Designing a minibinder against a winged helix-turn-helix regulator

The target is a winged helix-turn-helix transcriptional regulator from Planctomycetota, and the sequence used here may be a single domain of it. Its binding site combines an arginine-rich loop, a small nonpolar patch and a helix bearing acidic side chains.

Target sequence: MTQVSKQPRRPMSPKQALTRRRPVDGLLDADLFKALGDRTRLRLVACLVKCARACTVSEIAECCSVDFSVVSRHLQLLERSGVLESNRTGRTVSYRVRGDELAAIFTGLAEAMSACGGCCGTRDSSAQPGKACC

Starting design, a 92-residue minibinder: GSSLSSKEFRAAIAELAKDFRKRLLKYKYRSKKIFKLAEKIGKAETPEEVEKLAKKAGDEFEKEIEEKGSKKVYKAYRAFLAFLYLFRKLVQ

Folding the sequences together gives this model.
């Protein structure tokens, strides 16, 4: 590789973009977004974010008014996708949001999308923020 | 955050770097360059030193992603981003 991390300012063609691997490809993880693409799982995640601690399956089921077996299945799927992590204490399993890793992922995605917004850098120097059309 | 003593900073950064290295090992990630950088980060005495080392690690991850883009490399990269997120909160 002749140059690393050097980013030219010219845009890629769609063909180049499909073949060129970039960090954003690791952040747009299909399993992550598929796990979050469910109304019940979004409710469970929101509950755990608000609790800001590990909660047992029973606690989560009560909080979200969802049947225990349904909650357990959703929590396992959320763990496999990297949204949650589990902790076993004796016979009890608890779940918490992997907050630091998710925050890092979403921050990285926001940064990547902001770079895309640069293509809407205004041609009209007087009308900056609310009129970007990209 | 931003009021940490030099001693408190060194202890905190050593712990963050240790956690980062543990996650890399868990994913069976094998870059000697990244592990050496993580060790240097853990021994860093100032935030500026960490920033310089982290930039080198980021550049190396971008190179590896371009060359391989494997599941292991992406997992290691996400662990690195989590380290960066926590480091930035530490020094804010």
């Amino acid at each position: 590789m002749t140059q690393v991390s050097k980013q030219p300012r010219r845009p890629m063609s769609p063909k180049q973009a499909l073949t060129r691997r970039r960090p954003v490809d690791g952040l747009l993880d299909a399993d992550l977004f598929k796990a979050l693409g469910d109304r019940t799982r979004l409710r469970l995640v929101a509950c755990l974010v608000k609790c800001a601690r590990a909660c047992t399956v029973s606690e989560i089921a009560e909080c979200c008014s969802v049947d225990f077996s349904v909650v357990s299945r959703h929590l396992q799927l959320l763990e496999r996708s990297g949204v949650l992590e589990s902790n076993r204490t004796g016979r009890t399993v608890s779940y918490r949001v992997r907050g630091d890793e998710l925050a890092a992922i979403f921050t990285g995605l926001a940064e990547a999308m902001s770079a895309c917004g640069g293509c809407c850098g205004t041609r009209d120097s007087s009308a900056q923020p609310g009129k970007a059309c990209c | 955050g931003s009021s940490l003593s030099s001693k408190e900073f060194r202890a905190a950064i050593a712990e963050l770097a240790k956690d980062f290295r543990k996650r890399l090992l868990k994913y069976k990630y094998r870059s000697k360059k990244i592990f050496k950088l993580a060790e240097k980060i853990g021994k860093a005495e100032t935030p500026e030193e960490v920033e310089k080392l982290a930039k080198k690690a980021g550049d190396e991850f971008e190179k590896e992603i371009e060359e391989k883009g494997s599941k292991k490399v992406y997992k290691a990269y996400r662990a690195f981003l989590a380290f960066l997120y926590l480091f930035r909160k530490l020094v804010q």

All structures and binding effects described here are computed predictions, and none has been measured.

At the start, binder helix 3 meets the basic loop: its E66 forms salt bridges with target R20 and R22, while its E62 and I65 rest against target P23. Binder helix 4 runs from target P23 past G26 and L27 to the acidic pair D100 and E101, and R23 on binder helix 1 also pairs with target E101. Each variant makes one substitution in the best design so far, called the template, and is compared with it.

The first variant, G69A, ranks lower than the template. Binder G69 lies in the loop between helices 3 and 4, where it only grazes target R21, and with alanine there the binder cannot be placed on the target with confidence. So faint a contact explains little. Glycine allows backbone angles that other residues resist, and the turn may need that freedom.

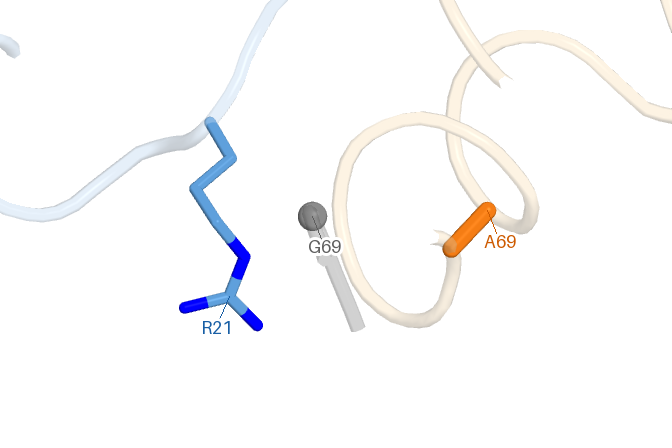
G69A beside target R21, with the old side chain in gray, the new one in orange and the target in blue. In every panel, a dashed line is a polar contact in that particular model; the text goes by what most predictions agree on, which may be fewer bonds.

The predicted effect of E62P is negative. E62, in binder helix 3, lies against target P23, whereas the proline variant has no reliable pose. Proline lacks the backbone amide hydrogen that a helix uses for hydrogen bonding, so it may distort the segment that presents binder I65 and E66 to the target loop.

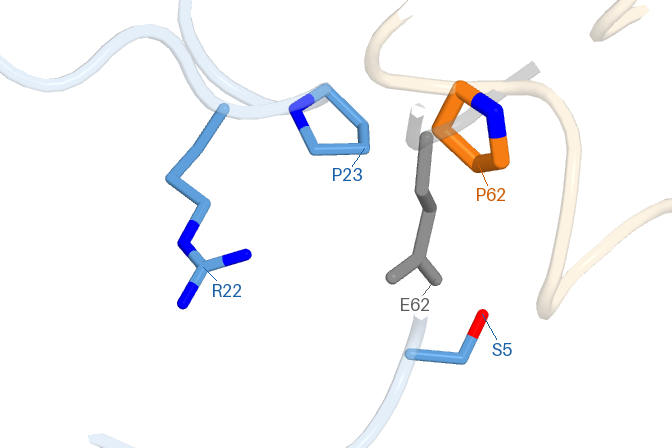
E62P with target S5, R22 and P23.

L81F ranks lower, leaving the starting design as the template. L81 in binder helix 4 makes a nonpolar contact with target L27. Phenylalanine is also hydrophobic, but the model no longer settles on a convincing complex. A plausible reading is that the larger, rigid ring fits poorly in a space that suits leucine.

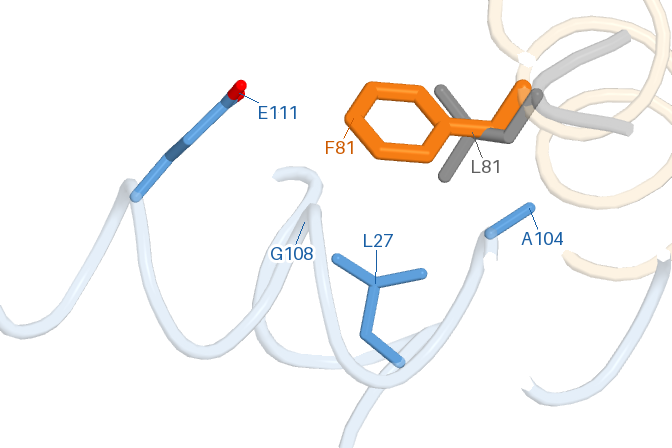
L81F among target L27, A104, G108 and E111.

With L86V the predicted effect is positive, and this variant becomes the template. Both leucine and valine at this helix 4 position touch target D100, but binder K89, about a turn farther along, now forms a salt bridge with that aspartate. Shortening a nonpolar side chain beside the charge may give the lysine easier access to it.

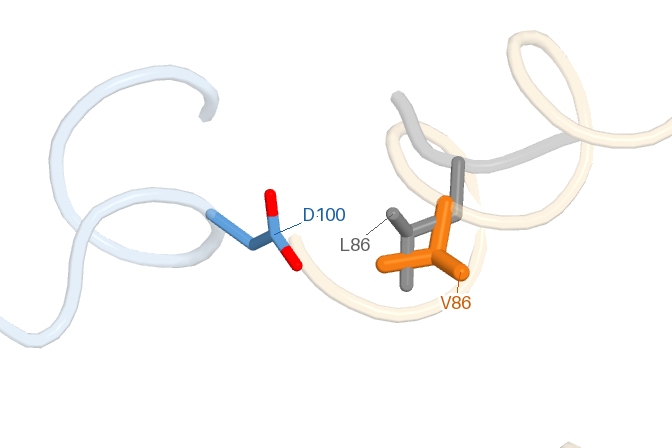
L86V next to target D100.

L81W ranks far lower. The contact between binder L81 and target L27 gives way to a complex too uncertain to interpret. Both aromatic replacements have now fared worse than leucine, which suggests that size and shape matter here as well as hydrophobicity.

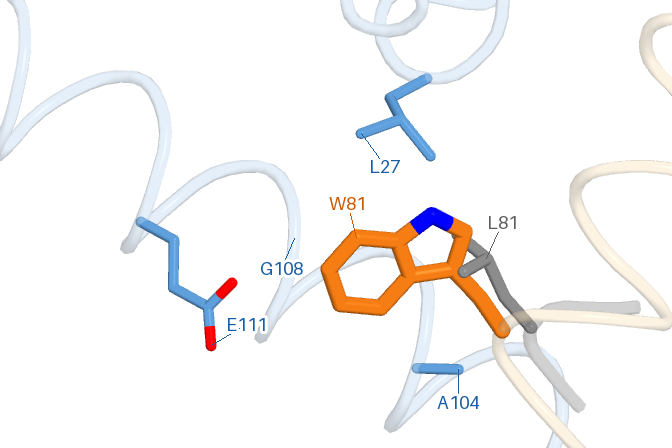
L81W with target L27, A104, G108 and E111.

Y85D has a strongly negative predicted effect. The tyrosine, on binder helix 4, lies against target D100 and A103, and the aspartate variant yields no trustworthy placement. The substitution removes a broad packing surface and puts a negative charge near target D100. Either could be costly, and this variant cannot separate the two.

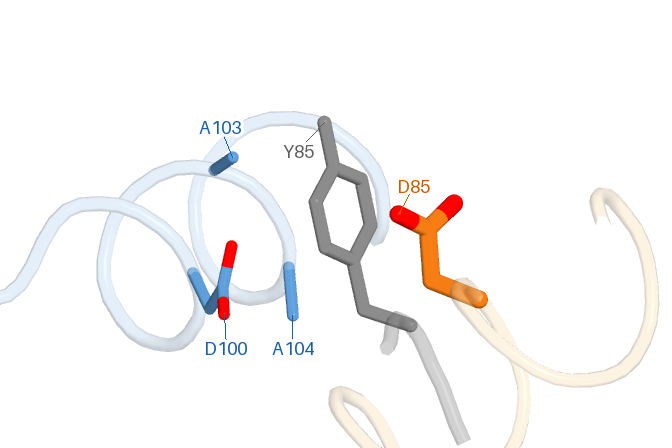
Y85D facing target D100, A103 and A104.

K75N leaves the ranking about the same and is not kept. Although position 75 is on binder helix 4, neither lysine nor asparagine there keeps a consistent contact with the target. A hydrogen bond appears elsewhere, between binder Y27 and target R98, showing that a model can gain a contact without ranking higher.

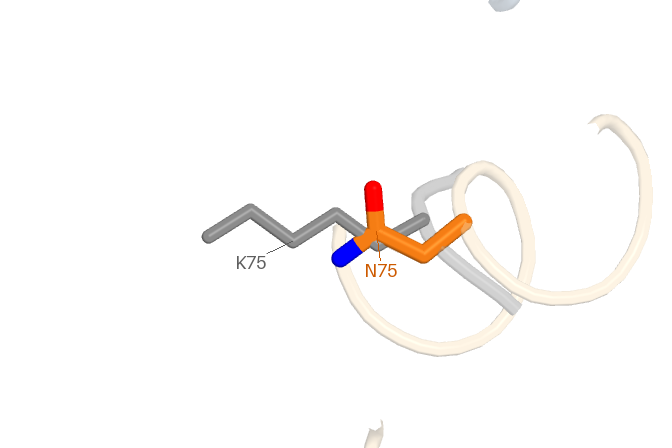
K75N, with no target residue near enough to draw.

For E67D the predicted effect is neutral, so the template keeps its glutamate. Either residue, at the end of binder helix 3, makes a backbone hydrogen bond to target R21, an interaction that need not depend on side-chain length. Elsewhere, binder R78 gains a salt bridge with target D29 while binder K89 loses its bridge to target D100, and these changes may offset each other.

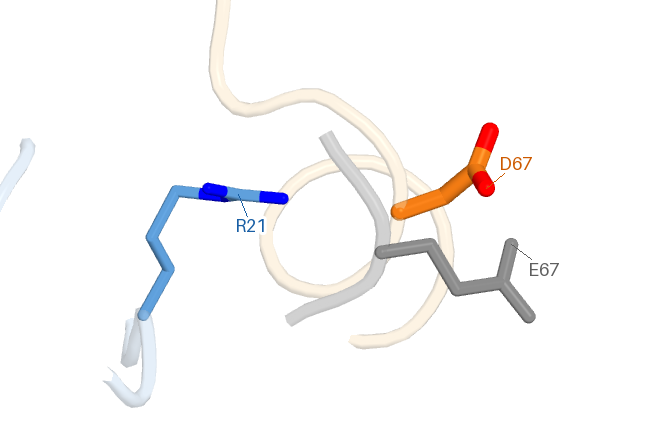
E67D beside target R21.

V86R ranks about level with the template, and valine stays. Arginine preserves the packing against target D100 and adds a salt bridge to it. Opposite charges are a natural match, but pairing them means giving up some hydration and restraining a flexible side chain, which may cancel the gain in this setting.

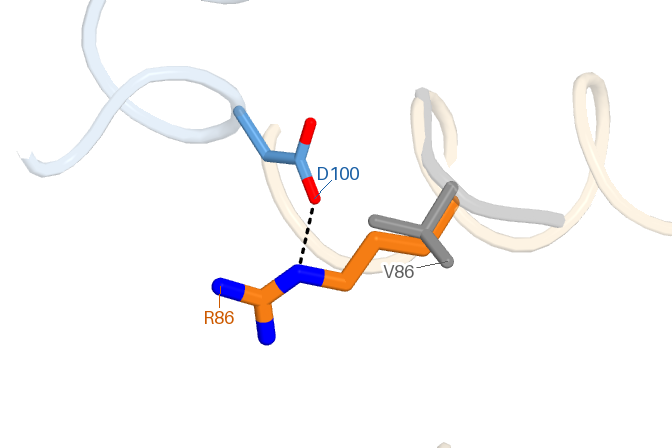
V86R next to target D100.

G1S makes no appreciable difference to the ranking and is set aside. The binder's first residue belongs to a loop and has no lasting contact with the target as either glycine or serine, so the added hydroxyl has no evident partner there.

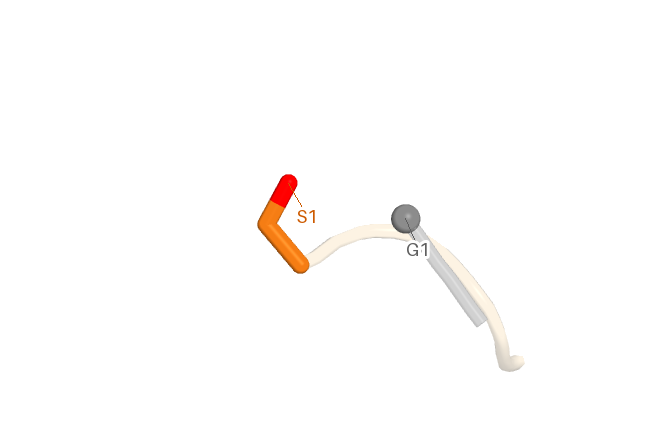
G1S, with no target residue within drawing distance.

The predicted effect of R78Y is large and negative. In the template, R78 on binder helix 4 donates a hydrogen bond to the backbone of target G26 and lies against target L27 and I105. With tyrosine, the binder's position becomes uncertain. Arginine offers a flexible hydrocarbon stem and a positive tip in an acidic neighborhood, a combination that a stiff, neutral ring probably cannot reproduce.

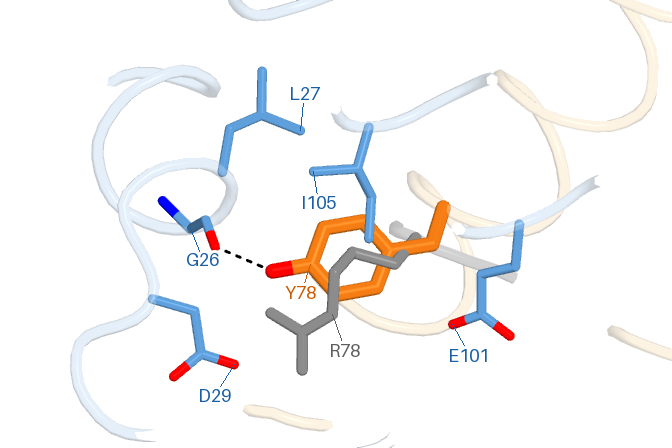
R78Y among target G26, L27, D29, E101 and I105.

A82L ranks higher and joins V86 in the new template. The alanine on binder helix 4 touches only target E101, whereas leucine reaches both D100 and E101. Acidic residues have nonpolar carbons behind their charged ends, and the longer side chain probably helps by filling space against them.

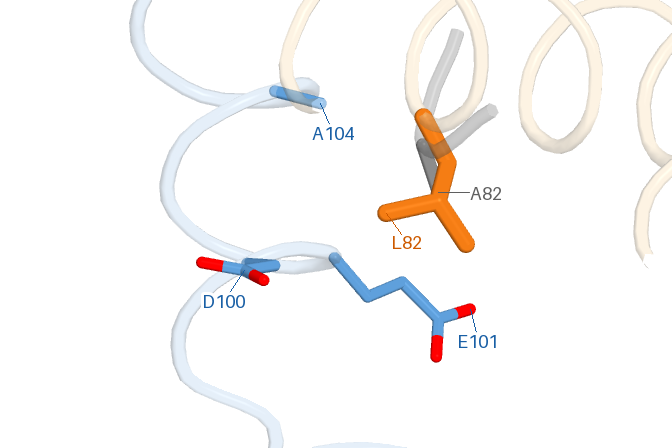
A82L with target D100, E101 and A104.

The ranking is essentially unchanged by V91I, which is not carried forward. Position 91 lies near the end of binder helix 4, and neither valine nor the slightly larger isoleucine engages the target consistently.

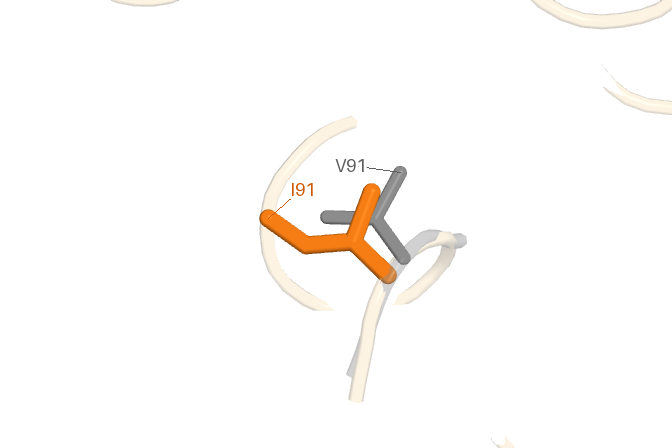
V91I, with no target residue close enough to show.

V86R, now made in the template containing L82, has a positive predicted effect and is adopted. As before, arginine retains valine's contact with target D100 and adds a salt bridge. The two backgrounds differ only at binder position 82, one helical turn away, so the benefit appears to depend on that leucine. It may steady the charge pair by packing against the same aspartate, although the arginine's own contacts do not explain the difference.

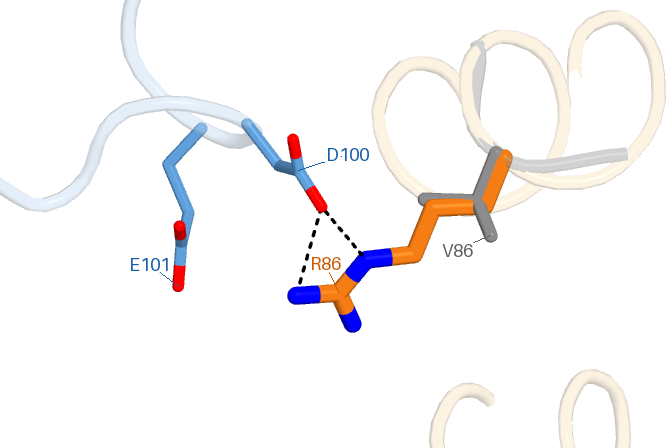
V86R with target D100 and E101, the old binder overlaid on the new pose.

E67K is neutral in its predicted effect, and the template stands. The backbone hydrogen bond from binder position 67 to target R21 survives even this reversal of charge. Glutamate, aspartate and lysine give similar results, suggesting that the position contributes mainly through its main chain.

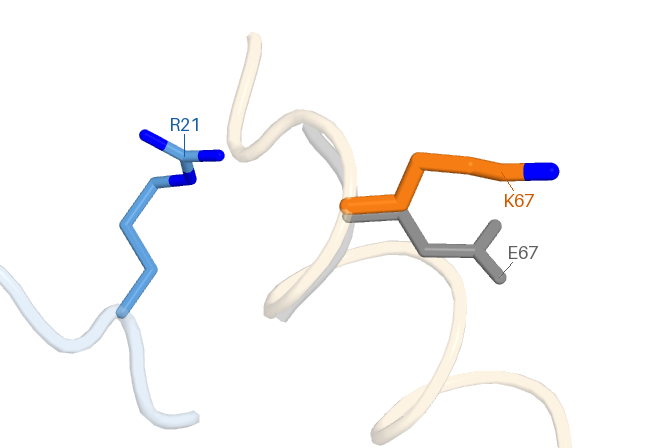
E67K beside target R21.

R78K ranks higher and is kept. Like arginine in the current template, lysine hydrogen-bonds to the backbone of target G26, touches target L27 and forms a salt bridge with target D29. It gives up the contact with target I105, while nearby binder Y74 gains a hydrogen bond to the backbone of target R22 and packing against target P23. The smaller charged tip may let this part of helix 4 settle more snugly while preserving the flexibility and charge that tyrosine lacks.

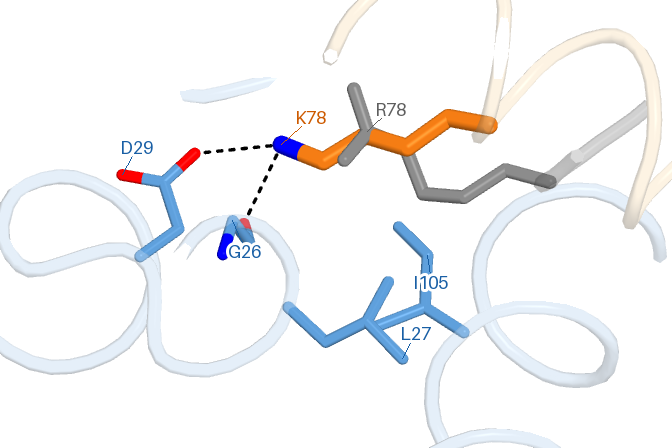
R78K among target G26, L27, D29 and I105.

This last variant is the best design overall. It carries R78K, A82L and L86R, the last reached by way of valine. It ranks far higher than the starting design, and its interface is predicted with confidence.

Final design: GSSLSSKEFRAAIAELAKDFRKRLLKYKYRSKKIFKLAEKIGKAETPEEVEKLAKKAGDEFEKEIEEKGSKKVYKAYKAFLLFLYRFRKLVQ

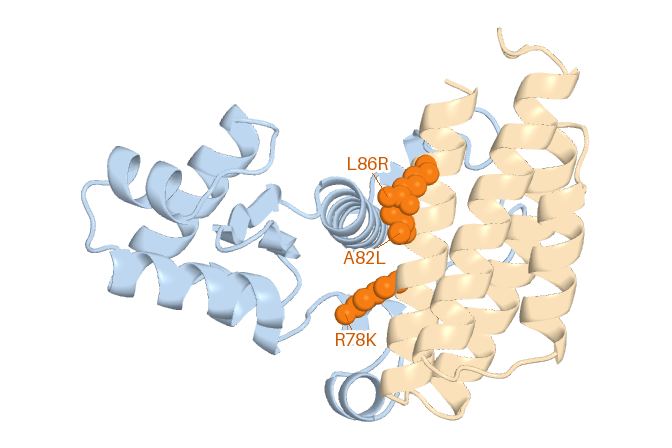
The final complex, with the target in pale blue, the binder in pale orange and the side chains that differ from the start as orange spheres.

Against this target, the predictions favor a binder whose helix 4 combines well-fitted packing with positive charge. Position 78 does best with a flexible cation, lysine ahead of arginine, reaching target G26, L27 and D29. Leucine is preferred at 81, against target L27, and at 82, against target D100 and E101, while tyrosine at 85 covers target D100, A103 and A104. Arginine at 86 pairs with target D100 and is favored once L82 is present.

The modelled interface also uses binder Y74 and Y77 around target P23, binder I65 and E66 at the arginine-rich loop, and salt bridges from binder R23, R88 and K89 to target E101, E111 and D100, respectively, although no variant tests these positions. The substitutions tried at binder positions 1, 67, 75 and 91 change little. The predictions argue against aromatic rings at 78 or 81, aspartate at 85, proline at 62 in helix 3, and alanine in place of the loop glycine at 69.